# Nanobody substitutions against HUB1

The target was the ubiquitin-like modifier HUB1 from Saccharomycetales.

Target sequence: MIEVLVNDRLGKKIRVKCLEDDTVGDFKKVLSVQLGMQPSKIVLQKGGSVLKDHITLYDYEVHDNTNLELYYS

Starting nanobody, numbered sequentially: EVQLVESGGGVVQPGGSLRLSCAASGFTLDDYYLYWYRQAAGIERELIAAILLYGRIGYVDSVKGRFTISRDNSENTMYLQMNSLRAEDTGLYYCATHSIGRRGDRTWYWGQGTLVTVSS

Predicted starting complex, target first:
């Protein structure tokens, strides 16, 4: 289990508990219910690169305390 | 065989309440992400509520404060209590699940849906 930090465009930092084996798509579902919105409405980036839904957090080197950027689509 | 069966849908007046059930067999709910989705005619299926890792519960804004997701592990059943129903809540309601954190064991299971009609 890891905790990932998600920063939105308003400066809010959201902490999300998840597993490294989760896909980005599964992580978006977890994040979206914390935000109160649909997973299809959000885009995640790491280091300026858009994360694809079918790839795992582990494969993107997302670990405990990693920061991700949240954008709306 | 893994199976999810929804029940409890029906016709209700605006402001009314319904309680949906999702009975699971072939697995125990404890180790799974648990979801309710709904689908109105002509619209893509939308996520509305979830029971997440470590029992965290979340709702999309359109149902927050009106719907309550829960589970009863002794009955291996998930519930959706829907209060203050509105016409826009009309649709097919699906329960869905997948195992937590298993890359090679991430099979999604879906129920057949139960129809909720809120008629004014």
């Amino acid at each position: 289990m890891i905790e990932v930090l998600v920063n939105d465009r308003l400066g809010k930092k959201i902490r999300v508990k998840c597993l490294e084996d989760d896909t980005v798509g599964d992580f978006k579902k977890v994040l979206s219910v914390q935000l109160g919105m649909q997973p299809s409405k959000i885009v995640l980036q790491k280091g300026g690169s858009v994360l694809k839904d079918h790839i795992t957090l582990y494969d993107y080197e997302v670990h405990d305390n990693t920061n991700l950027e949240l954008y709306y689509s | 065989e893994v199976q999810l069966v929804e029940s409890g849908g029906g016709v209700v007046q605006p402001g009314g309440s319904l309680r949906l059930s999702c009975a699971a067999s072939g697995f125990t709910l404890d180790d799974y992400y648990l979801y309710w989705y709904r689908q109105a005619a002509g619209i893509e299926r939308e996520l509305i509520a979830a029971i997440l890792l470590y029992g965290r519960i979340g709702y999309v804004d359109s149902v927050k404060g009106r719907f309550t997701i829960s589970r009863d592990n002794s009955e291996n059943t998930m519930y959706l209590q829907m209060n203050s129903l509105r016409a826009e809540d009309t649709g097919l309601y699906y329960c869905a699940t997948h195992s937590i954190g298993r890359r090679g064991d991430r099979t999604w299971y879906w129920g057949q849906g139960t129809l909720v009609t809120v008629s004014s």

Every structure described here, and every gain, loss or lack of change, was computed rather than measured.

## The target helix and its acidic end

Step 1 changed binder Ala50 to Phe and Leu52 to Ile. The variant ranked far lower than the starting design, which remained the current lead. Both original CDR2 residues had rested on the target helix, Ala50 against Val33 and Leu52 against Val30 and Val33. The variant could not be placed reliably on HUB1. A phenyl ring may have been too bulky for a site that suited a methyl group, although the substitutions were not tested apart.

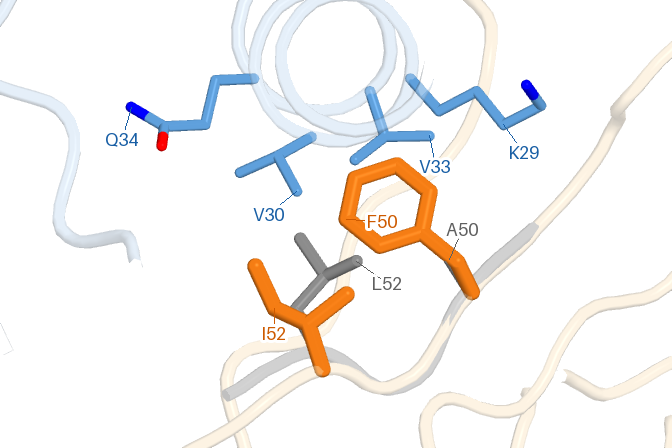
Ala50 to Phe and Leu52 to Ile, laid onto the earlier pose, with old side chains gray, new ones orange and target Lys29, Val30, Val33 and Gln34 blue. The close-ups each come from a single predicted structure, whose polar contacts are dashed; the text follows the consensus of the predictions, so the two can differ.

Step 2 paired Tyr54 to Arg with Arg106 to Glu and gave a large predicted loss. Tyr54 had touched target Met1, while Arg106 had formed salt bridges with target Asp22 and Asp26 and a hydrogen bond to the Asp21 backbone. No dependable complex emerged, but a carboxylate facing this acidic patch would be expected to turn attraction into repulsion.

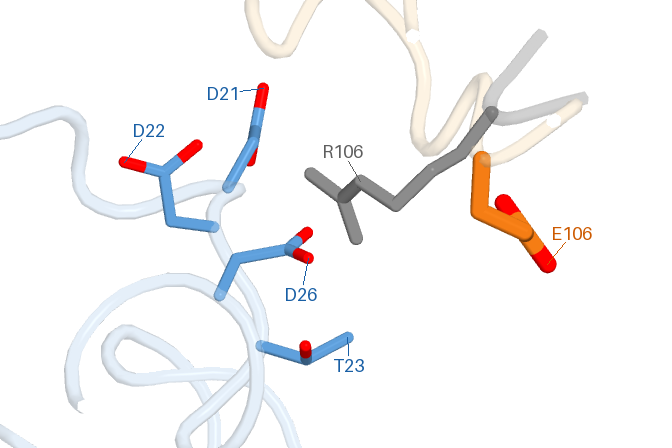
Arg106 to Glu, overlaid on the earlier pose beside target Asp21, Asp22 and Asp26.

In step 3, His98 to Leu and Arg103 to Ser produced a large predicted gain, and the variant became the current lead. Leu98 lay against target Asp26 as the histidine had, and Ser103 gave up a salt bridge to target Asp59 without finding a lasting partner. Binder Trp108 now met target Asp26 and hydrogen-bonded to it. The smaller leucine may have let that tryptophan settle onto the helix, but neither substitution was isolated.

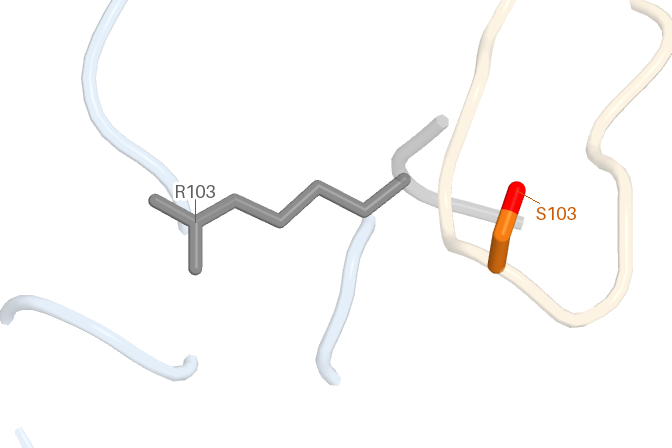
Arg103 to Ser, with the old binder laid onto the new pose and no target residue near enough to draw.

## Around target Asp22, Val30 and Val33

Step 4 made two conservative substitutions, Tyr33 to Phe and Leu52 to Val. Predicted affinity was far lower. In the current lead, binder Tyr33 hydrogen-bonded to target Asp22 and leaned on Asp22 and Val30, while binder Leu52 covered target Val30, Val33 and Gln34. The variant's binding mode was uncertain. Phenylalanine lacks the hydroxyl and valine has less reach, so either could have been responsible.

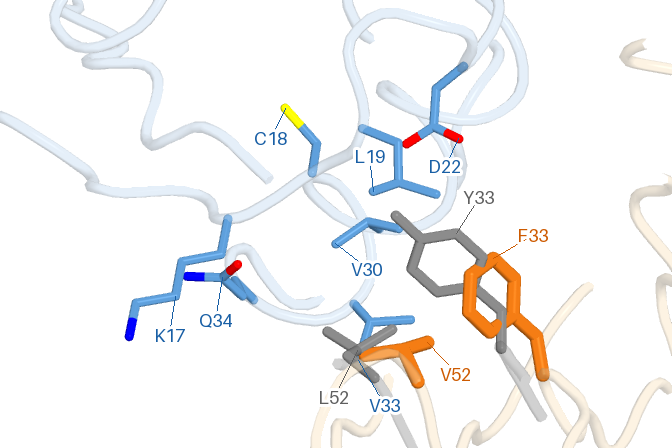
Tyr33 to Phe and Leu52 to Val, with target residues including Asp22, Val30, Val33 and Gln34.

Step 5, Tyr33 to Arg with Gly58 to Asn, was strongly disfavored by the calculation. It yielded no trustworthy placement. Arginine might seem a natural partner for target Asp22, but it lacks the ring that lay on target Val30. Asparagine also added bulk where binder Gly58 had just grazed target Val33.

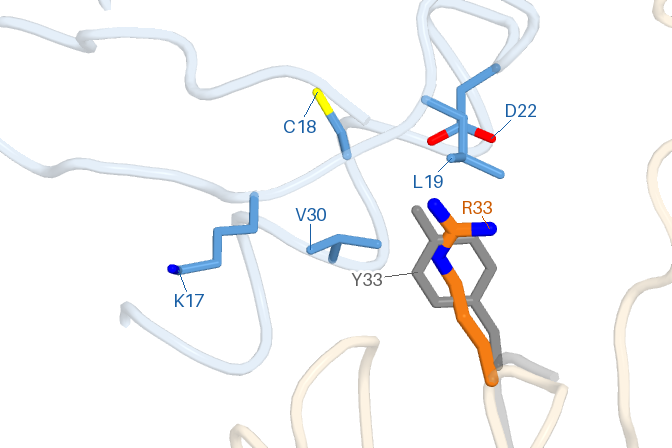
Tyr33 to Arg, superposed on the earlier pose near target Leu19, Asp22 and Val30.

## The CDR3 loop and the CDR2 edge

Step 6 changed Gly101 to Ser and Ser103 to Arg. This was a far better predicted binder and took over as the current lead. Neither position had held a lasting target contact just before. Now Ser101 brushed target Asp21, and the restored Arg103 made a backbone hydrogen bond with Asp21 instead of its original salt bridge. Binder Arg56 also regained a hydrogen bond to target Gln34. The pair may have seated CDR3 better against the target loop.

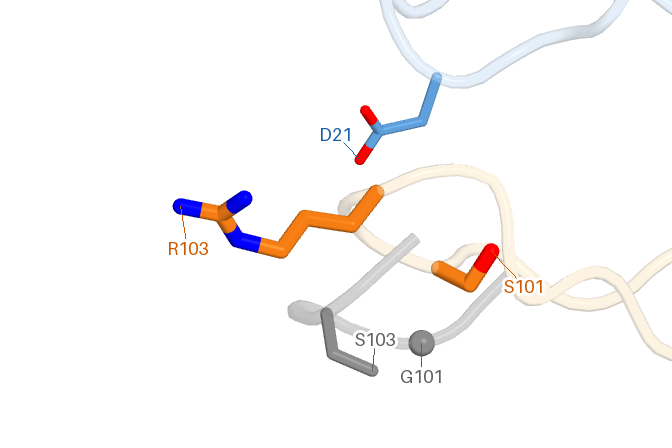
Gly101 to Ser and Ser103 to Arg beside target Asp21, with the old binder laid onto the new pose.

Step 7 combined Tyr54 to Thr with Tyr59 to Arg and ranked lower. Thr54 kept the tyrosine's contact with target Lys17 but lost Met1, which binder Leu53 picked up. Arg59 only skimmed target Val33 and Gly36, whereas Tyr59 had shared a main-chain hydrogen bond with Val33. Binder Leu52 also left target Val30 and Val33, and Arg56 lost its bond to target Gln34, suggesting a wider loosening of CDR2.

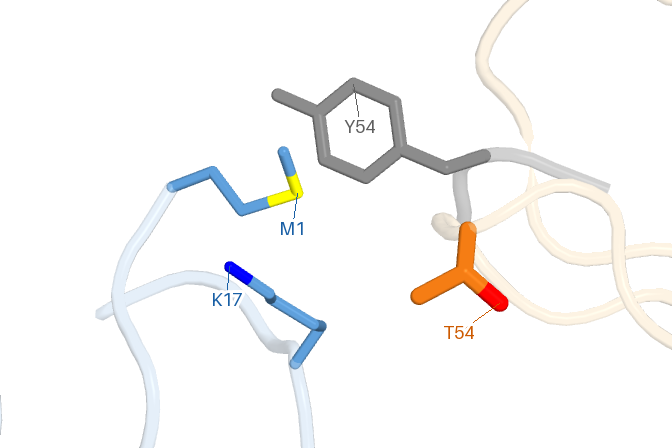
Tyr54 to Thr next to target Met1 and Lys17.

With Gly58 to Arg and Tyr59 to Val, step 8 brought a large predicted loss. Both original residues had adjoined target Val33, the glycine lightly and the tyrosine through its backbone. The variant had no credible bound arrangement. A long side chain at position 58 could have held this strand away from the helix.

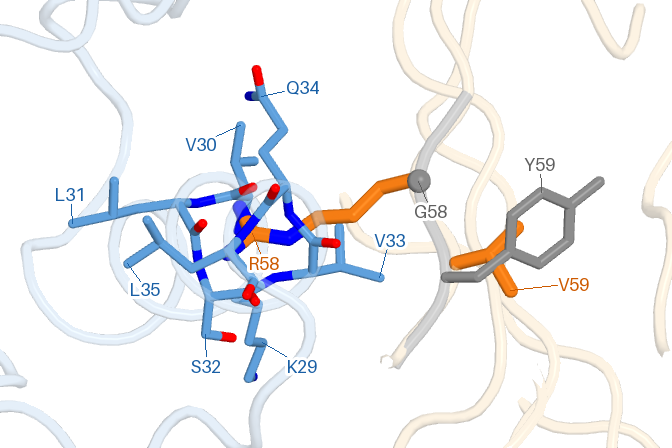
Gly58 to Arg and Tyr59 to Val, overlaid on the earlier pose along target Lys29 through Leu35.

Step 9 introduced Gly58 to Trp and Arg106 to Asn, and predicted affinity was much lower. The variant's contacts could not be assigned with confidence. Tryptophan may have crowded target Val33, which the glycine had only brushed, and neutral asparagine could not replace the arginine's salt bridge to target Asp22.

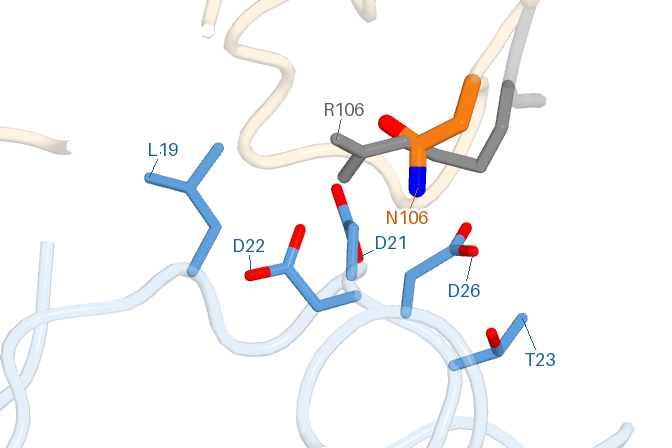
Arg106 to Asn, laid onto the earlier pose near target Asp21, Asp22 and Asp26.

## Near target Met1, Lys17 and Leu19

Step 10 changed Tyr54 to Met and Leu98 to Asn, making a far poorer predicted binder. Met54 still touched target Met1 and Lys17, and Asn98 replaced the leucine's packing against target Asp26 with a hydrogen bond. Binder Leu53 reached target Met1, while Arg56 lost its bond to target Gln34. These modest exchanges did not explain so large a loss.

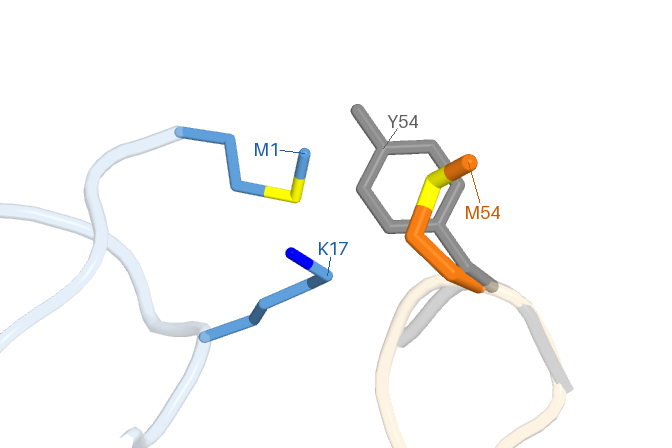
Tyr54 to Met beside target Met1 and Lys17.

Step 11 changed Tyr54 to Glu and Arg56 to Leu. The variant ranked higher and became the current lead. Glu54 kept the contacts with target Met1 and Lys17 and added a salt bridge to the lysine. Leu56 stayed against target Gln34 without the arginine's hydrogen bond, and binder Leu53 gained target Met1. The new charge pair was a plausible contributor, being unavailable to the other residues tried at position 54, although Glu54 was never introduced alone.

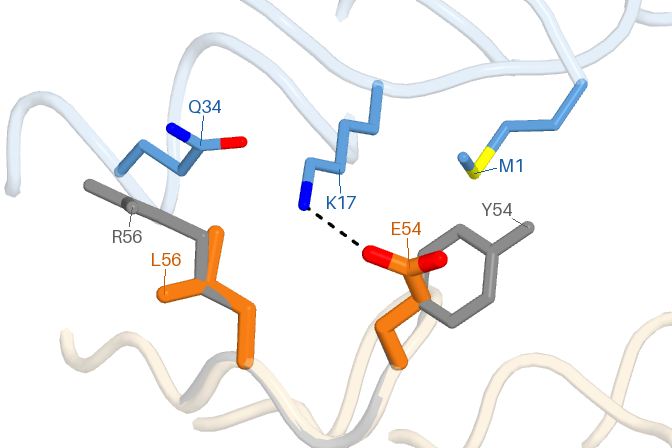
Tyr54 to Glu and Arg56 to Leu with target Met1, Lys17 and Gln34.

In step 12, Tyr59 to Phe and Ile100 to Phe left predicted affinity about the same and were not carried forward. Phe59 made a main-chain hydrogen bond with target Val33, where the current lead's tyrosine only skimmed the surface. Phe100 rested on target Leu19 as isoleucine had, and binder Arg106 added packing against target Asp22. The leucine on the target apparently accepted either hydrophobic partner.

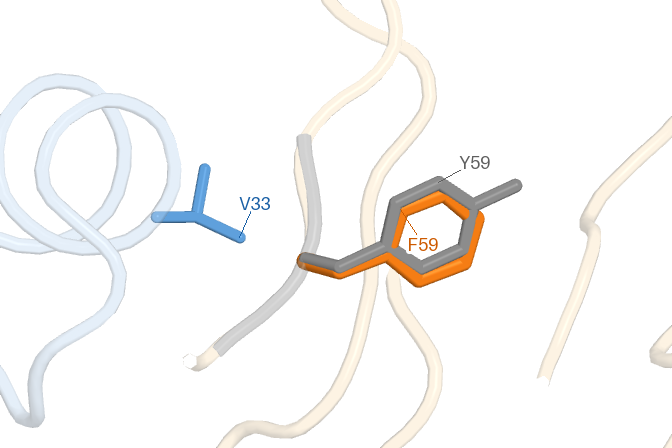
Tyr59 to Phe next to target Val33.

## From target Asp22 to Gln34

Step 13, Tyr33 to Phe with Arg106 to Leu, ranked far lower. No reliable complex was obtained. The pair removed both the hydroxyl and the positive charge that had engaged target Asp22, which would probably have left that carboxylate facing nonpolar groups.

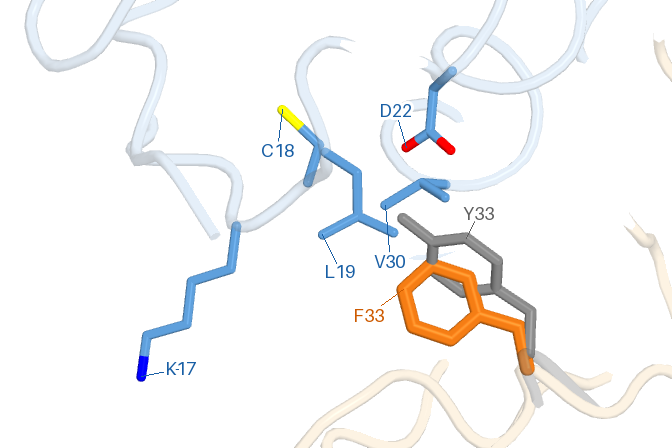
Tyr33 to Phe, superposed on the earlier pose near target Leu19, Asp22 and Val30.

Step 14 changed Tyr59 to Trp and Leu98 to Tyr, at a large predicted loss. Trp59 turned a glancing contact with target Val33 into a main-chain hydrogen bond, and Tyr98 remained against target Asp26. However, binder Arg106 lost its salt bridge to target Asp22. The larger ring at position 98 may have disturbed that neighboring pair.

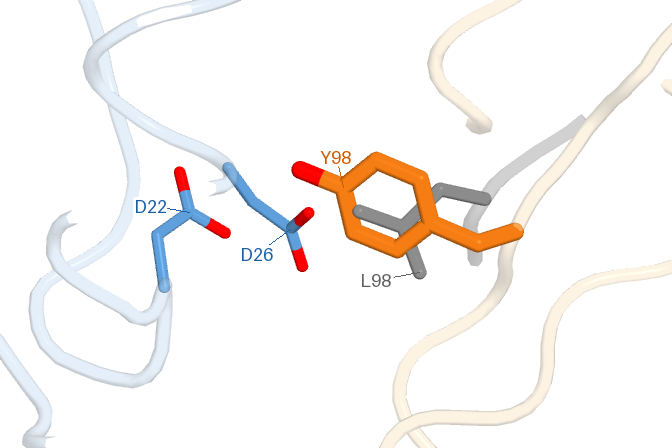
Leu98 to Tyr with target Asp22 and Asp26.

Step 15 combined Leu56 to Arg with Gly58 to Ser. The predicted effect was neutral, so the current lead stayed. Arg56 lay against target Gln34 as leucine had, and Ser58 touched target Val33 and Gln34 more fully than glycine. Position 58 thus seemed to have room for a small side chain.

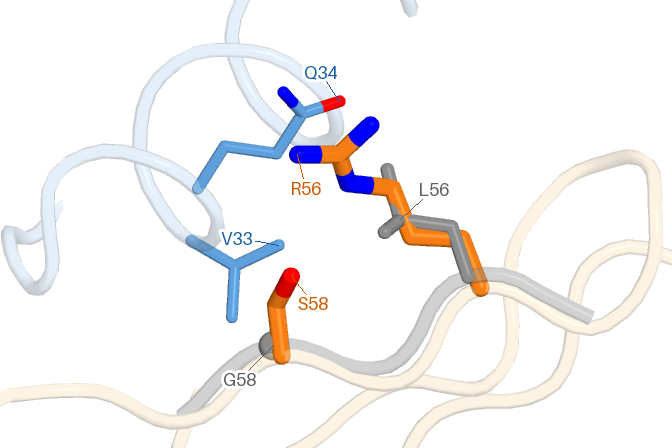
Leu56 to Arg and Gly58 to Ser beside target Val33 and Gln34.

Leu53 to Phe and Arg106 to Trp, in step 16, were heavily disfavored by the calculation. Leu53 had spanned target Met1, Lys17, Cys18 and Leu19, but Phe53 retained only Met1 and Leu19. Trp106 rested on target Thr23 in place of the salt bridge to Asp22, and binder Tyr33 lost its packing against that aspartate. Neither ring appeared to fit as well as the residue it replaced.

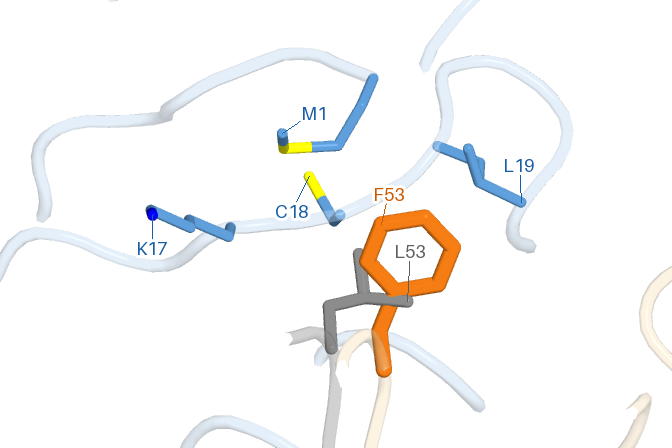
Leu53 to Phe with target Met1, Lys17, Cys18 and Leu19.

Step 17 changed Gly58 to Pro and Leu98 to Trp, and predicted affinity was far lower. The variant found no convincing position on HUB1. Proline may have distorted the binder strand beside target Val33, and tryptophan may have overfilled the leucine's site against target Asp26.

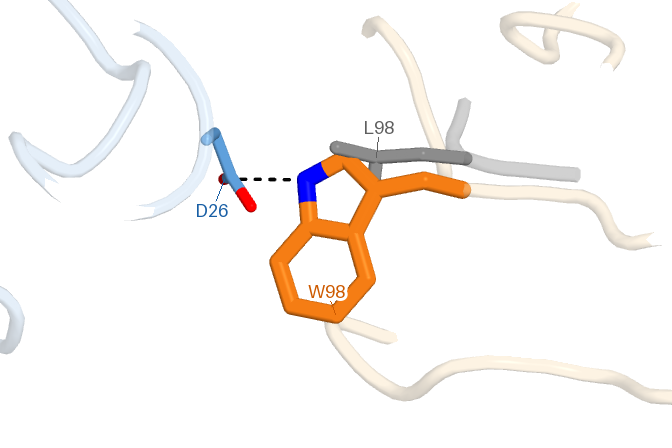
Leu98 to Trp, overlaid on the earlier pose beside target Asp26.

## The whole interface

The best design came from step 11 and ranked far higher than the start. It carried Tyr54 to Glu, Arg56 to Leu, His98 to Leu and Gly101 to Ser, with position 103 back at arginine.

Final sequence: EVQLVESGGGVVQPGGSLRLSCAASGFTLDDYYLYWYRQAAGIERELIAAILLEGLIGYVDSVKGRFTISRDNSENTMYLQMNSLRAEDTGLYYCATLSISRRGDRTWYWGQGTLVTVSS

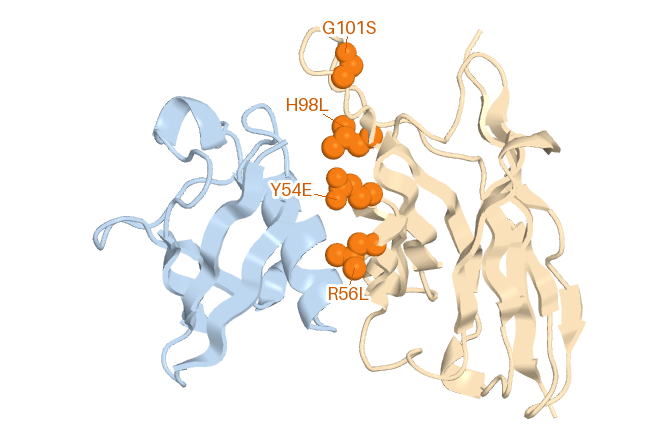
The final complex, with HUB1 pale blue, the nanobody pale orange and side chains that differ from the start as orange spheres.

The predictions favored polar partners for the target's acidic patch: binder Tyr33 and Arg106 for Asp22, and Trp108 for Asp26. Along the target helix, they favored a compact nonpolar surface from binder Leu47, Ala50 and Leu52, with backbone hydrogen bonds to target Gly36 and Gln38 just beyond. Binder Leu53 and Ile100 covered the region around target Leu19, and acidic Glu54 complemented target Lys17. In CDR3, the preferred combination was Leu98, Ser101 and Arg103.

The calculations disfavored every variant that replaced binder Tyr33, Leu52 or Arg106, put anything larger than serine at position 58, or exchanged Leu98 for asparagine or a large aromatic. Because substitutions came in pairs, these position-by-position preferences remain inferences. Together they point to higher predicted affinity when a binder keeps target Asp22 paired and covers the helix without added bulk.